# Shaping a nanobody to a Clp R domain

The target, a Clp R domain-containing protein from Cyanophyceae, offers a site where greasy and polar chemistry sit side by side. Its helices present isoleucines and threonines alongside charged residues, and neighbouring loops add aromatic and amide groups. A binder has to cover the nonpolar surface while leaving the polar groups with partners or access to water.

Target sequence: MLAQGESRHLRHNFVGTEQILLGLIAEGTSIAAITLNRHKVNLKNARIEVERIIGRGSDNVAEEIPFTPRAKQLLELSKKEADELGHNYVGTEHLLLGLIREGDGVGVKVLKKLGVDLQRLRNLVLRTISS

Starting nanobody (VHH): QVQLQESGGGLVQAGGSLRLSCAASGSTSGIVIMGWYRQAPGKLRELVAAIFSDGVSVYADSVKGRFTISRDNAKNTVYLQMNSLKAEDTAVYYCNAMKYASGSRYSYWGQGTQVTVSS

Backbone model:
């Protein structure tokens, strides 16, 4: 839901991995948002990099915006991450792990451009949720 | 069930200081992050500072250099030292704890403590 709102902010017709990333950051009380903040990722700097890569879209954005194939794969990988951890839910931590595991979308490119070491981020998330 | 009790709020003049405390009680094993959020009237609740169980802290840009979060693990208590207070720091401050147990994540909130900074 927050990812679709971010897509409308940038005026694009699809929810991509970058929109899911922005939604994770905007959900500011989540483990994903706090672990991203620890790696110096905030909504302001992430939005700037997303716009640099994909630009702004048209003014005619549908109310219901479909996911890209990579974003759908991210969602599937997120469920797989939760299953492998034995968790009975899929949370923002699993979405972030799924984003990292997907590996090639605009969301990951944004994190790399902001200087994030994805392996260190993955290790931080896993260490945090395993305590 | 974790219960969080905030204390230390109040009225303070701009430029002054306050120290907030949040004591966690109940089933506190498995708490992985504790932190402070604030909400001004008509605004969304925002992160102020959080501290991980390994002692690393994160801060909102608006409070860096002025606020310090710290943790006493023996007492399951976090503190927020707020220095150089400004009128825009006026808000209800909420303590939060995130606990991980039995394959589930739990989030607990305190009742809030009012901080008012007068000019």
């Amino acid at each position: 839901m927050l990812a679709q709102g971010e897509s409308r902010h940038l005026r694009h017709n699809f929810v991509g991995t970058e929109q899911i990333l922005l939604g994770l950051i905007a959900e500011g009380t989540s483990i994903a948002a706090i672990t991203l903040n620890r790696h110096k990722v905030n909504l302001k700097n992430a939005r700037i990099e997303v716009e640099r890569i994909i630009g702004r879209g048209s003014d005619n954005v549908a109310e219901e915006i479909p996911f890209t194939p990579r974003a759908k794969q991210l969602l599937e990988l997120s469920k797989k991450e939760a299953d492998e951890l034995g968790h009975n839910y899929v949370g923002t931590e699993h979405l972030l792990l799924g984003l990292i595991r997907e590996g090639d979308g605009v969301g990951v490119k944004v994190l790399k451009k902001l200087g994030v070491d994805l392996q260190r981020l993955r290790n931080l998330v896993l260490r945090t949720i395993s305590s | 069930q974790v219960q969080l009790q905030e204390s230390g709020g109040g009225l303070v003049q701009a430029g002054g200081s306050l120290r907030l405390s949040c004591a966690a009680s109940g089933s506190t094993s498995g708490i992985v992050i504790m932190g402070w959020y604030r909400q001004a009237p008509g605004k969304l609740r925002e992160l102020v500072a959080a501290i991980f169980s390994d002692g690393v802290s994160v801060y909102a840009d608006s409070v860096k250099g002025r606020f310090t979060i710290s943790r006493d693990n023996a007492k399951n208590t976090v503190y927020l030292q707020m220095n150089s207070l400004k009128a825009e720091d006026t808000a209800v401050y909420y303590c939060n704890a995130m606990k991980y147990a039995s394959g589930s994540r739990y989030s607990y909130w305190g009742q809030g403590t009012q901080v008012t900074v007068s000019s």

Residues are numbered sequentially along each chain, not by an antibody scheme. All structures and outcomes here are model predictions, with no experimental test behind them. Each variant is built from, and compared with, the baseline, meaning the best design so far.

## CDR1 and CDR2 at the target's helices

The first edit is Ile33→Leu in the nanobody's CDR1, where isoleucine rests against the target's Ile34 and Thr128. This variant is predicted to bind worse. The calculation cannot place it reliably on the target, so its contacts are unknown. The two side chains are isomers, which suggests that shape matters here: isoleucine branches next to the backbone, leucine one carbon farther out.

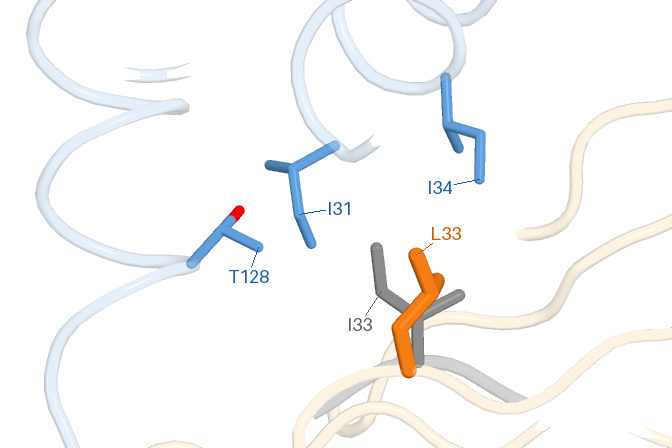
Ile33→Leu near target Ile31, Ile34 and Thr128, with the old side chain gray, the new one orange and target residues blue. Only one of the repeated predictions is pictured each time, with dashes for its possible hydrogen bonds; some don't hold up in repeat predictions, and the text doesn't count them.

The next variant combines Phe52→Tyr and Asp54→Tyr in CDR2 with Arg105→Leu in CDR3. Phe52 lies against the target's Ile34, Thr35, Arg38 and Thr128, and Asp54 forms salt bridges with its Arg38 and Arg127. Arg105 touches target Ile31 and Tyr89 and pairs with Glu93. The modelled interaction gets much weaker, and no dependable complex emerges. Removing charged partners at both ends of the site is a plausible cause, though the edits cannot be judged separately.

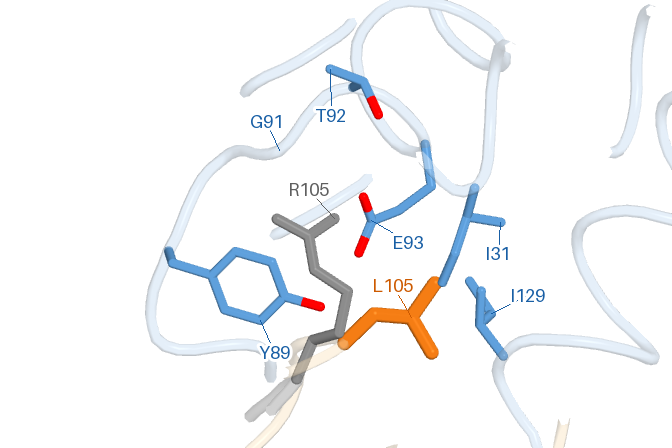
Arg105→Leu beside target Ile31, Tyr89 and Glu93.

## CDR3 at the target's loops

Tyr100→Ile replaces a CDR3 ring that contacts the target's His87 and Ile129. The calculation disfavors it. Isoleucine keeps Ile129 but loses His87, and the nanobody's Val58 also parts from target Asn37. A short aliphatic side chain probably cannot span as much of this surface as an aromatic ring.

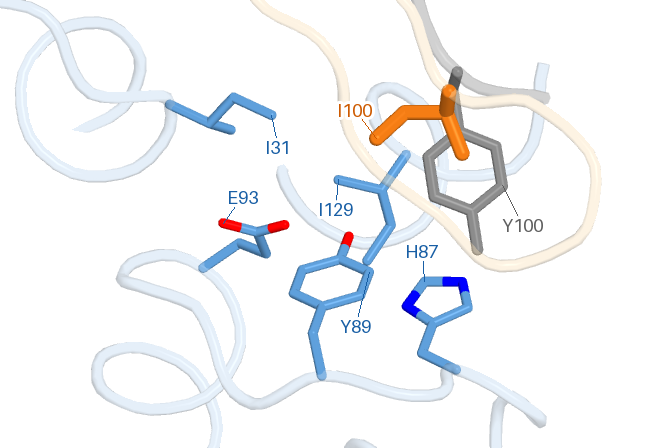
Tyr100→Ile among target Ile31, His87, Tyr89 and Ile129.

Gly103→Trp alters a CDR3 residue that only grazes the target loop from Gly86 to Tyr89. The result is expected to be a much weaker binder, with no trustworthy placement. Glycine needs little room and allows backbone angles that other residues resist, so tryptophan may crowd the target or distort CDR3.

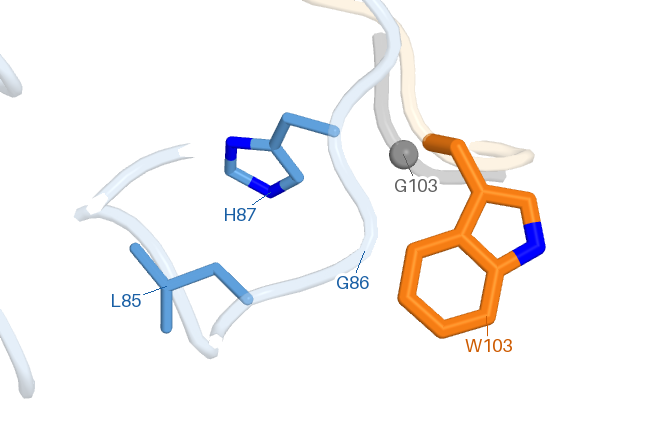
Gly103→Trp next to target Leu85, Gly86 and His87.

Ser53→His in CDR2 comes together with Tyr100→Leu and Gly103→Pro. Ser53 just brushes target Ser131, Tyr100 meets His87 and Ile129, and Gly103 skims the target loop. Predicted binding falls sharply, and the complex is too uncertain to inspect. Losing the ring or stiffening CDR3 with proline could each contribute, as could the bulkier histidine.

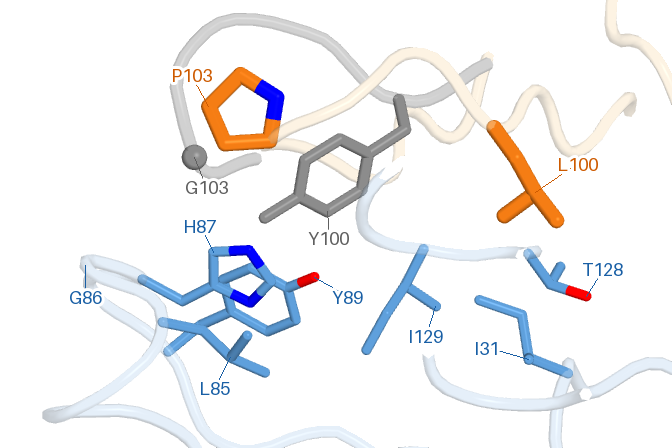
Tyr100→Leu and Gly103→Pro, with target Gly86, His87, Tyr89 and Ile129.

## Around the target's Arg38

Asp54→Gln, made alone, replaces the carboxylate that pairs with the target's Arg38 and Arg127. This variant is strongly disfavored by the calculation, which finds no convincing way to dock it. Glutamine can form hydrogen bonds, but it is longer and neutral. The likely lesson is that this positive patch needs a negative partner, which also fits the earlier variant containing Tyr54.

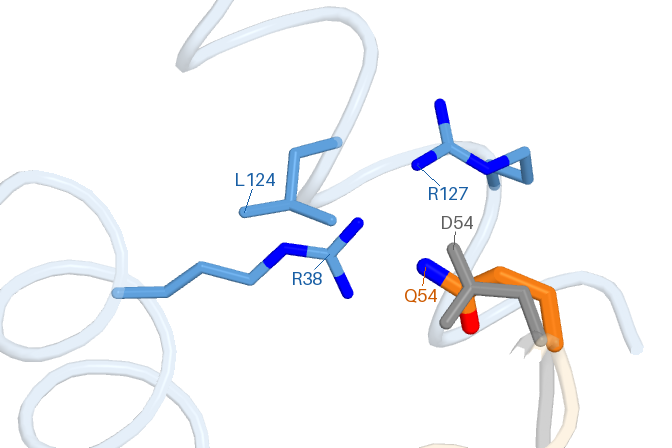
Asp54→Gln facing target Arg38, Leu124 and Arg127.

Another variant carries Ile33→Thr, Val56→Ala and Tyr100→Ser. The original residues touch, respectively, the target's Ile34 and Thr128, its Arg38, and its His87 and Ile129. The combination is predicted to bind far worse and yields no reliable structure of the complex. Each edit removes nonpolar surface, so reduced burial is a reasonable explanation, but no single edit can be blamed.

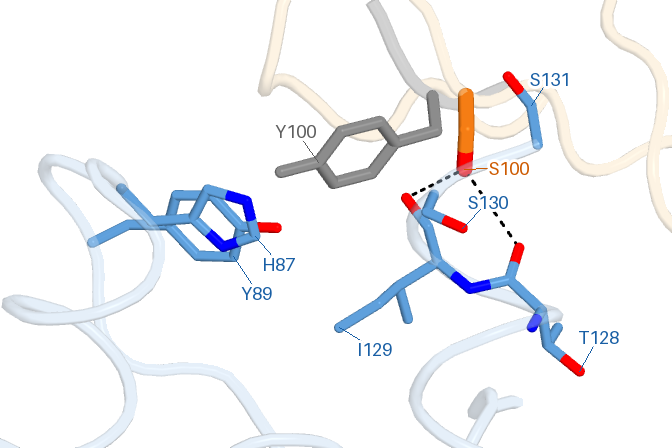
Tyr100→Ser near target His87, Tyr89 and Ile129.

## The surface around the target's Ile31 and Ile34

At the base of CDR3, Met98→Phe changes a side chain lying against the target's Ser30 and Ile31. The modelled interaction gets stronger, and this variant becomes the baseline. Phenylalanine keeps those contacts and also reaches target Ile34. Its broad, rigid ring probably covers the isoleucines better than a flexible methionine, with less freedom to lose on binding.

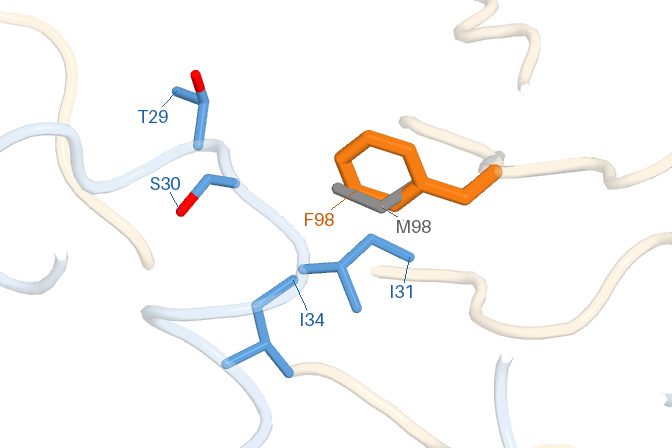
Met98→Phe with target Thr29, Ser30, Ile31 and Ile34.

Val58→Leu lengthens a CDR2 residue that sits against the target's Asn37 and Arg38. It is expected to be a weaker binder than the Phe98 baseline. Leucine touches the same residues, while the nanobody's Phe52 loses target Thr35. The extra carbon seems to nudge CDR2 out of position without earning a new partner.

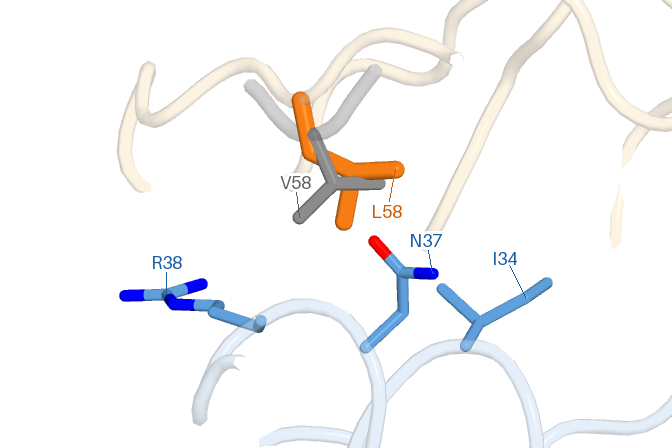
Val58→Leu beside target Ile34, Asn37 and Arg38.

## CDR3 around the target's Tyr89 and Glu93

Arg105→Gly removes a side chain that, in this baseline, runs along the target's Ile31 and Tyr89 and forms a salt bridge with Glu93. The variant is predicted to bind much worse, and its position on the target is unresolved. Glycine supplies neither the charge nor the carbon chain, and either loss could matter.

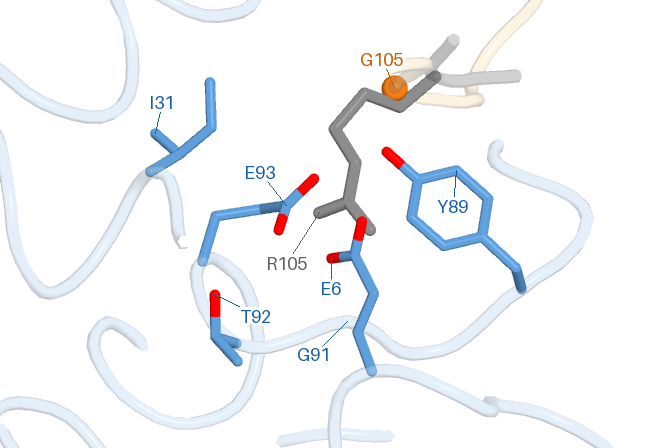
Arg105→Gly near target Ile31, Tyr89 and Glu93.

Arg105→Tyr puts an aromatic ring in place of the same arginine, with its contacts to target Ile31, Tyr89 and Glu93. The calculation heavily disfavors this too, again without a credible complex. Bulk alone is apparently insufficient, perhaps because a neutral ring cannot balance the charge on Glu93.

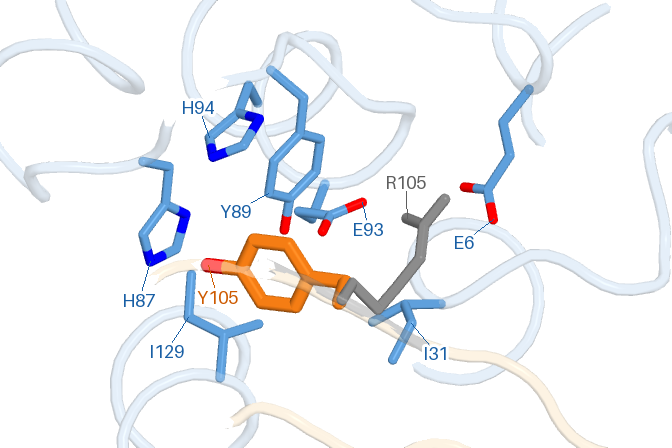
Arg105→Tyr among target Ile31, His87, Tyr89 and Glu93.

Tyr100→Trp enlarges a ring that now touches the target's Ile31, His87 and Ile129 and hydrogen-bonds to Glu93. This variant is predicted to bind better and takes over as baseline, retaining Phe98. Tryptophan keeps Ile31 and Ile129, trades His87 for Thr128, and hydrogen-bonds to Tyr89 instead of Glu93. Elsewhere, the nanobody's Ile33 loses target Ile34, and its Phe52 loses Thr128. The wider ring, which still offers a hydrogen-bond donor, probably covers this patch well enough to outweigh those losses.

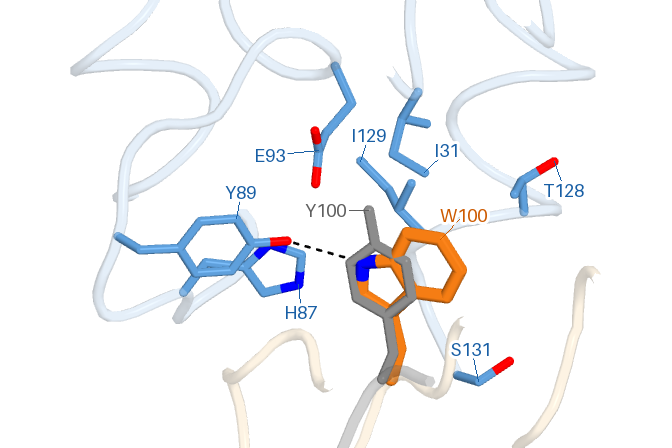
Tyr100→Trp with target Ile31, Tyr89, Glu93, Thr128 and Ile129.

Arg105→Lys keeps the positive charge on the residue that contacts target Ile31 and Tyr89 and pairs with Glu93. The modelled interaction becomes far weaker, leaving no dependable arrangement to examine. Charge alone is evidently not enough in this baseline. Lysine lacks arginine's flat, spreading guanidinium group and may have trouble making the same contacts from this loop as it stands.

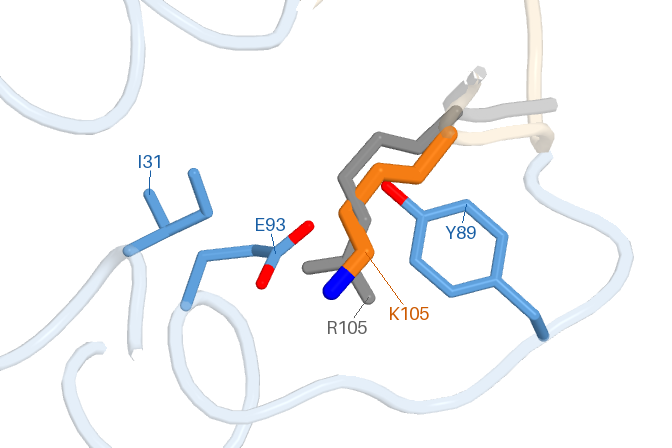
Arg105→Lys beside target Ile31, Tyr89 and Glu93.

Next door, Ser104→Arg replaces a serine that hydrogen-bonds to the target's Asn88. Predicted binding is about the same, so the baseline is kept. Arginine makes only glancing contact with Asn88 and Tyr89. That suggests the serine's hydrogen bond contributes little, and that this position has room for a long side chain.

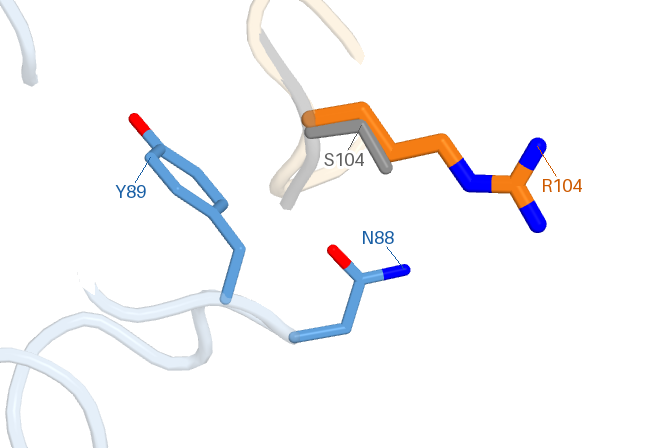
Ser104→Arg next to target Asn88 and Tyr89.

The following variant joins Ser57→Gly in CDR2 with Ser104→Asn and Arg105→Lys. Ser57 has no lasting contact with the target, Ser104 bonds to its Asn88, and Arg105 meets its Ile31, Tyr89 and Glu93. The calculation favors this combination, and all three edits enter the baseline.

Gly57 makes no persistent contact either, and Asn104 only brushes Asn88 and Tyr89. Lys105 gives up Ile31 but keeps Tyr89 and the Glu93 salt bridge. Meanwhile, the nanobody's Ile33 regains target Ile34, and the backbone of its Tyr59 gains a hydrogen bond to target Asn37. Glycine may let CDR2 settle closer, or asparagine may help CDR3 accommodate lysine, but the contacts do not establish either. Since lysine alone was strongly disfavored, its effect appears to depend on the accompanying edits.

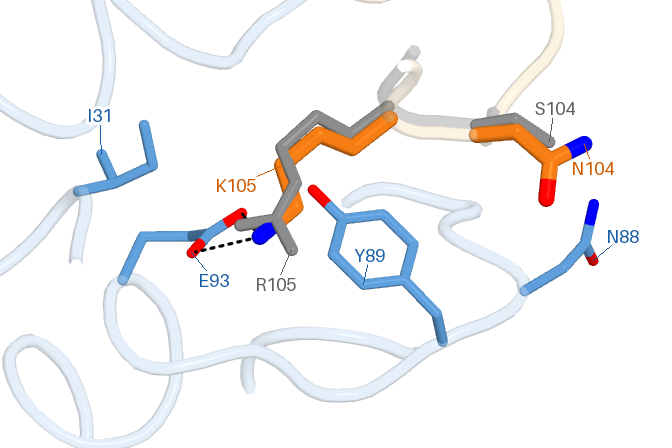
Ser104→Asn and Arg105→Lys with target Ile31, Asn88, Tyr89 and Glu93.

## Phe52 and its neighbours

Phe52→Gln exchanges the CDR2 ring lying against the target's Ile34, Thr35 and Arg38 for a polar amide. The variant is expected to be a far weaker binder and cannot be positioned with confidence. Glutamine probably fails to replace the broad nonpolar face that phenylalanine presents to this helix.

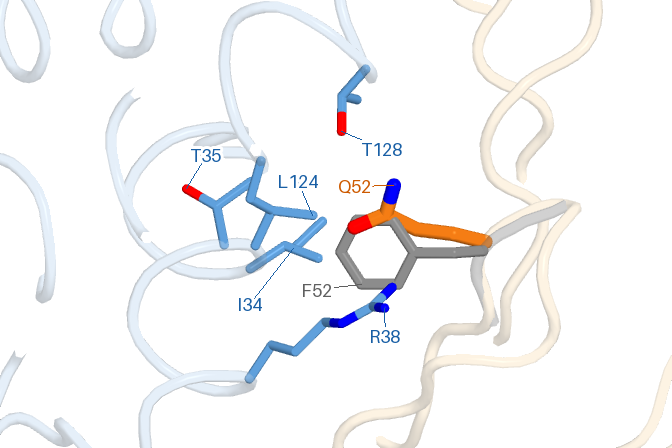
Phe52→Gln facing target Ile34, Thr35 and Arg38.

Val32→Leu, Phe52→Leu and Val56→Leu are then applied together. Val32 touches target Thr128, Phe52 covers Ile34, Thr35 and Arg38, and Val56 leans on Arg38. This variant is predicted to bind much worse, with no reliable binding geometry, and the baseline stands. All three positions stay hydrophobic, which points to a problem of shape, although the individual effects are unknown.

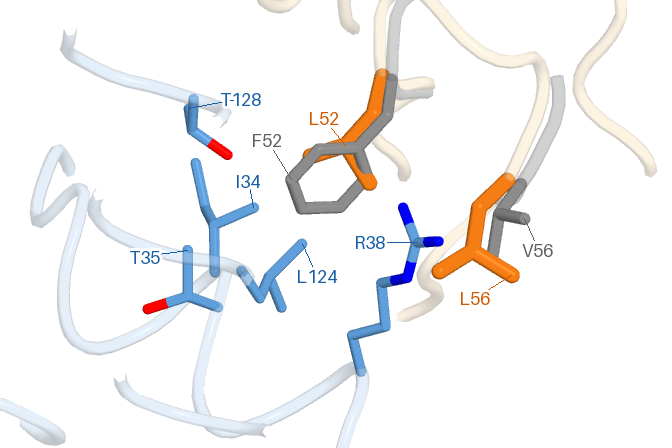
Phe52→Leu and Val56→Leu near target Ile34, Thr35, Arg38 and Thr128.

## What the target wants from a binder

The best design carries Ser57→Gly, Met98→Phe, Tyr100→Trp, Ser104→Asn and Arg105→Lys. It is predicted to bind far better than the starting nanobody, and its interface is modelled with confidence.

Final sequence: QVQLQESGGGLVQAGGSLRLSCAASGSTSGIVIMGWYRQAPGKLRELVAAIFSDGVGVYADSVKGRFTISRDNAKNTVYLQMNSLKAEDTAVYYCNAFKWASGNKYSYWGQGTQVTVSS

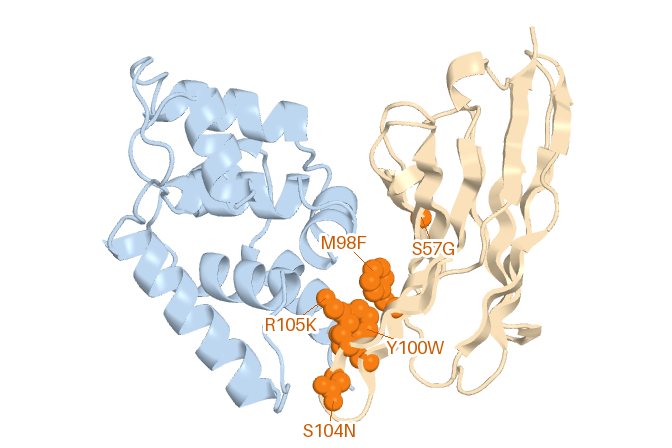
The final complex, with the target pale blue, the nanobody pale orange and side chains that differ from the start as orange spheres.

The predictions favor aromatic side chains over the target's nonpolar helical surface. In the final model, the nanobody's Phe52 covers target Ile34, Thr35 and Arg38, and its Phe98 lies on Ile31. Its Trp100 spans Ile31, Thr128 and Ile129 while hydrogen-bonding to Tyr89. Around these rings, the calculation prefers the β-branched Ile33 and Val58 to leucine. The nanobody's Val32, Ala50 and Val56 fill out the contact, and its framework Tyr37 and Trp109 meet target Thr29, though none of these was varied alone.

The predictions also favor complementary charges: aspartate at binder position 54 for target Arg38, and a positive residue at 105 for target Glu93. Arginine serves there, while lysine is favored only in the company of Gly57 and Asn104. Hydrogen bonds complete the modelled interface, from the backbones of the nanobody's Tyr59 and Gly103 to target Asn37 and Asn88, and from its Asp61 to target Asn42.

Position 104 appears tolerant of different polar side chains. The calculations argue against neutralizing 54 or 105, giving up the rings at 52 or 100, and adding bulk at Gly103. Even a swap that preserves charge or hydrophobicity can weaken predicted binding, so each edit needs judging alongside the residues around it.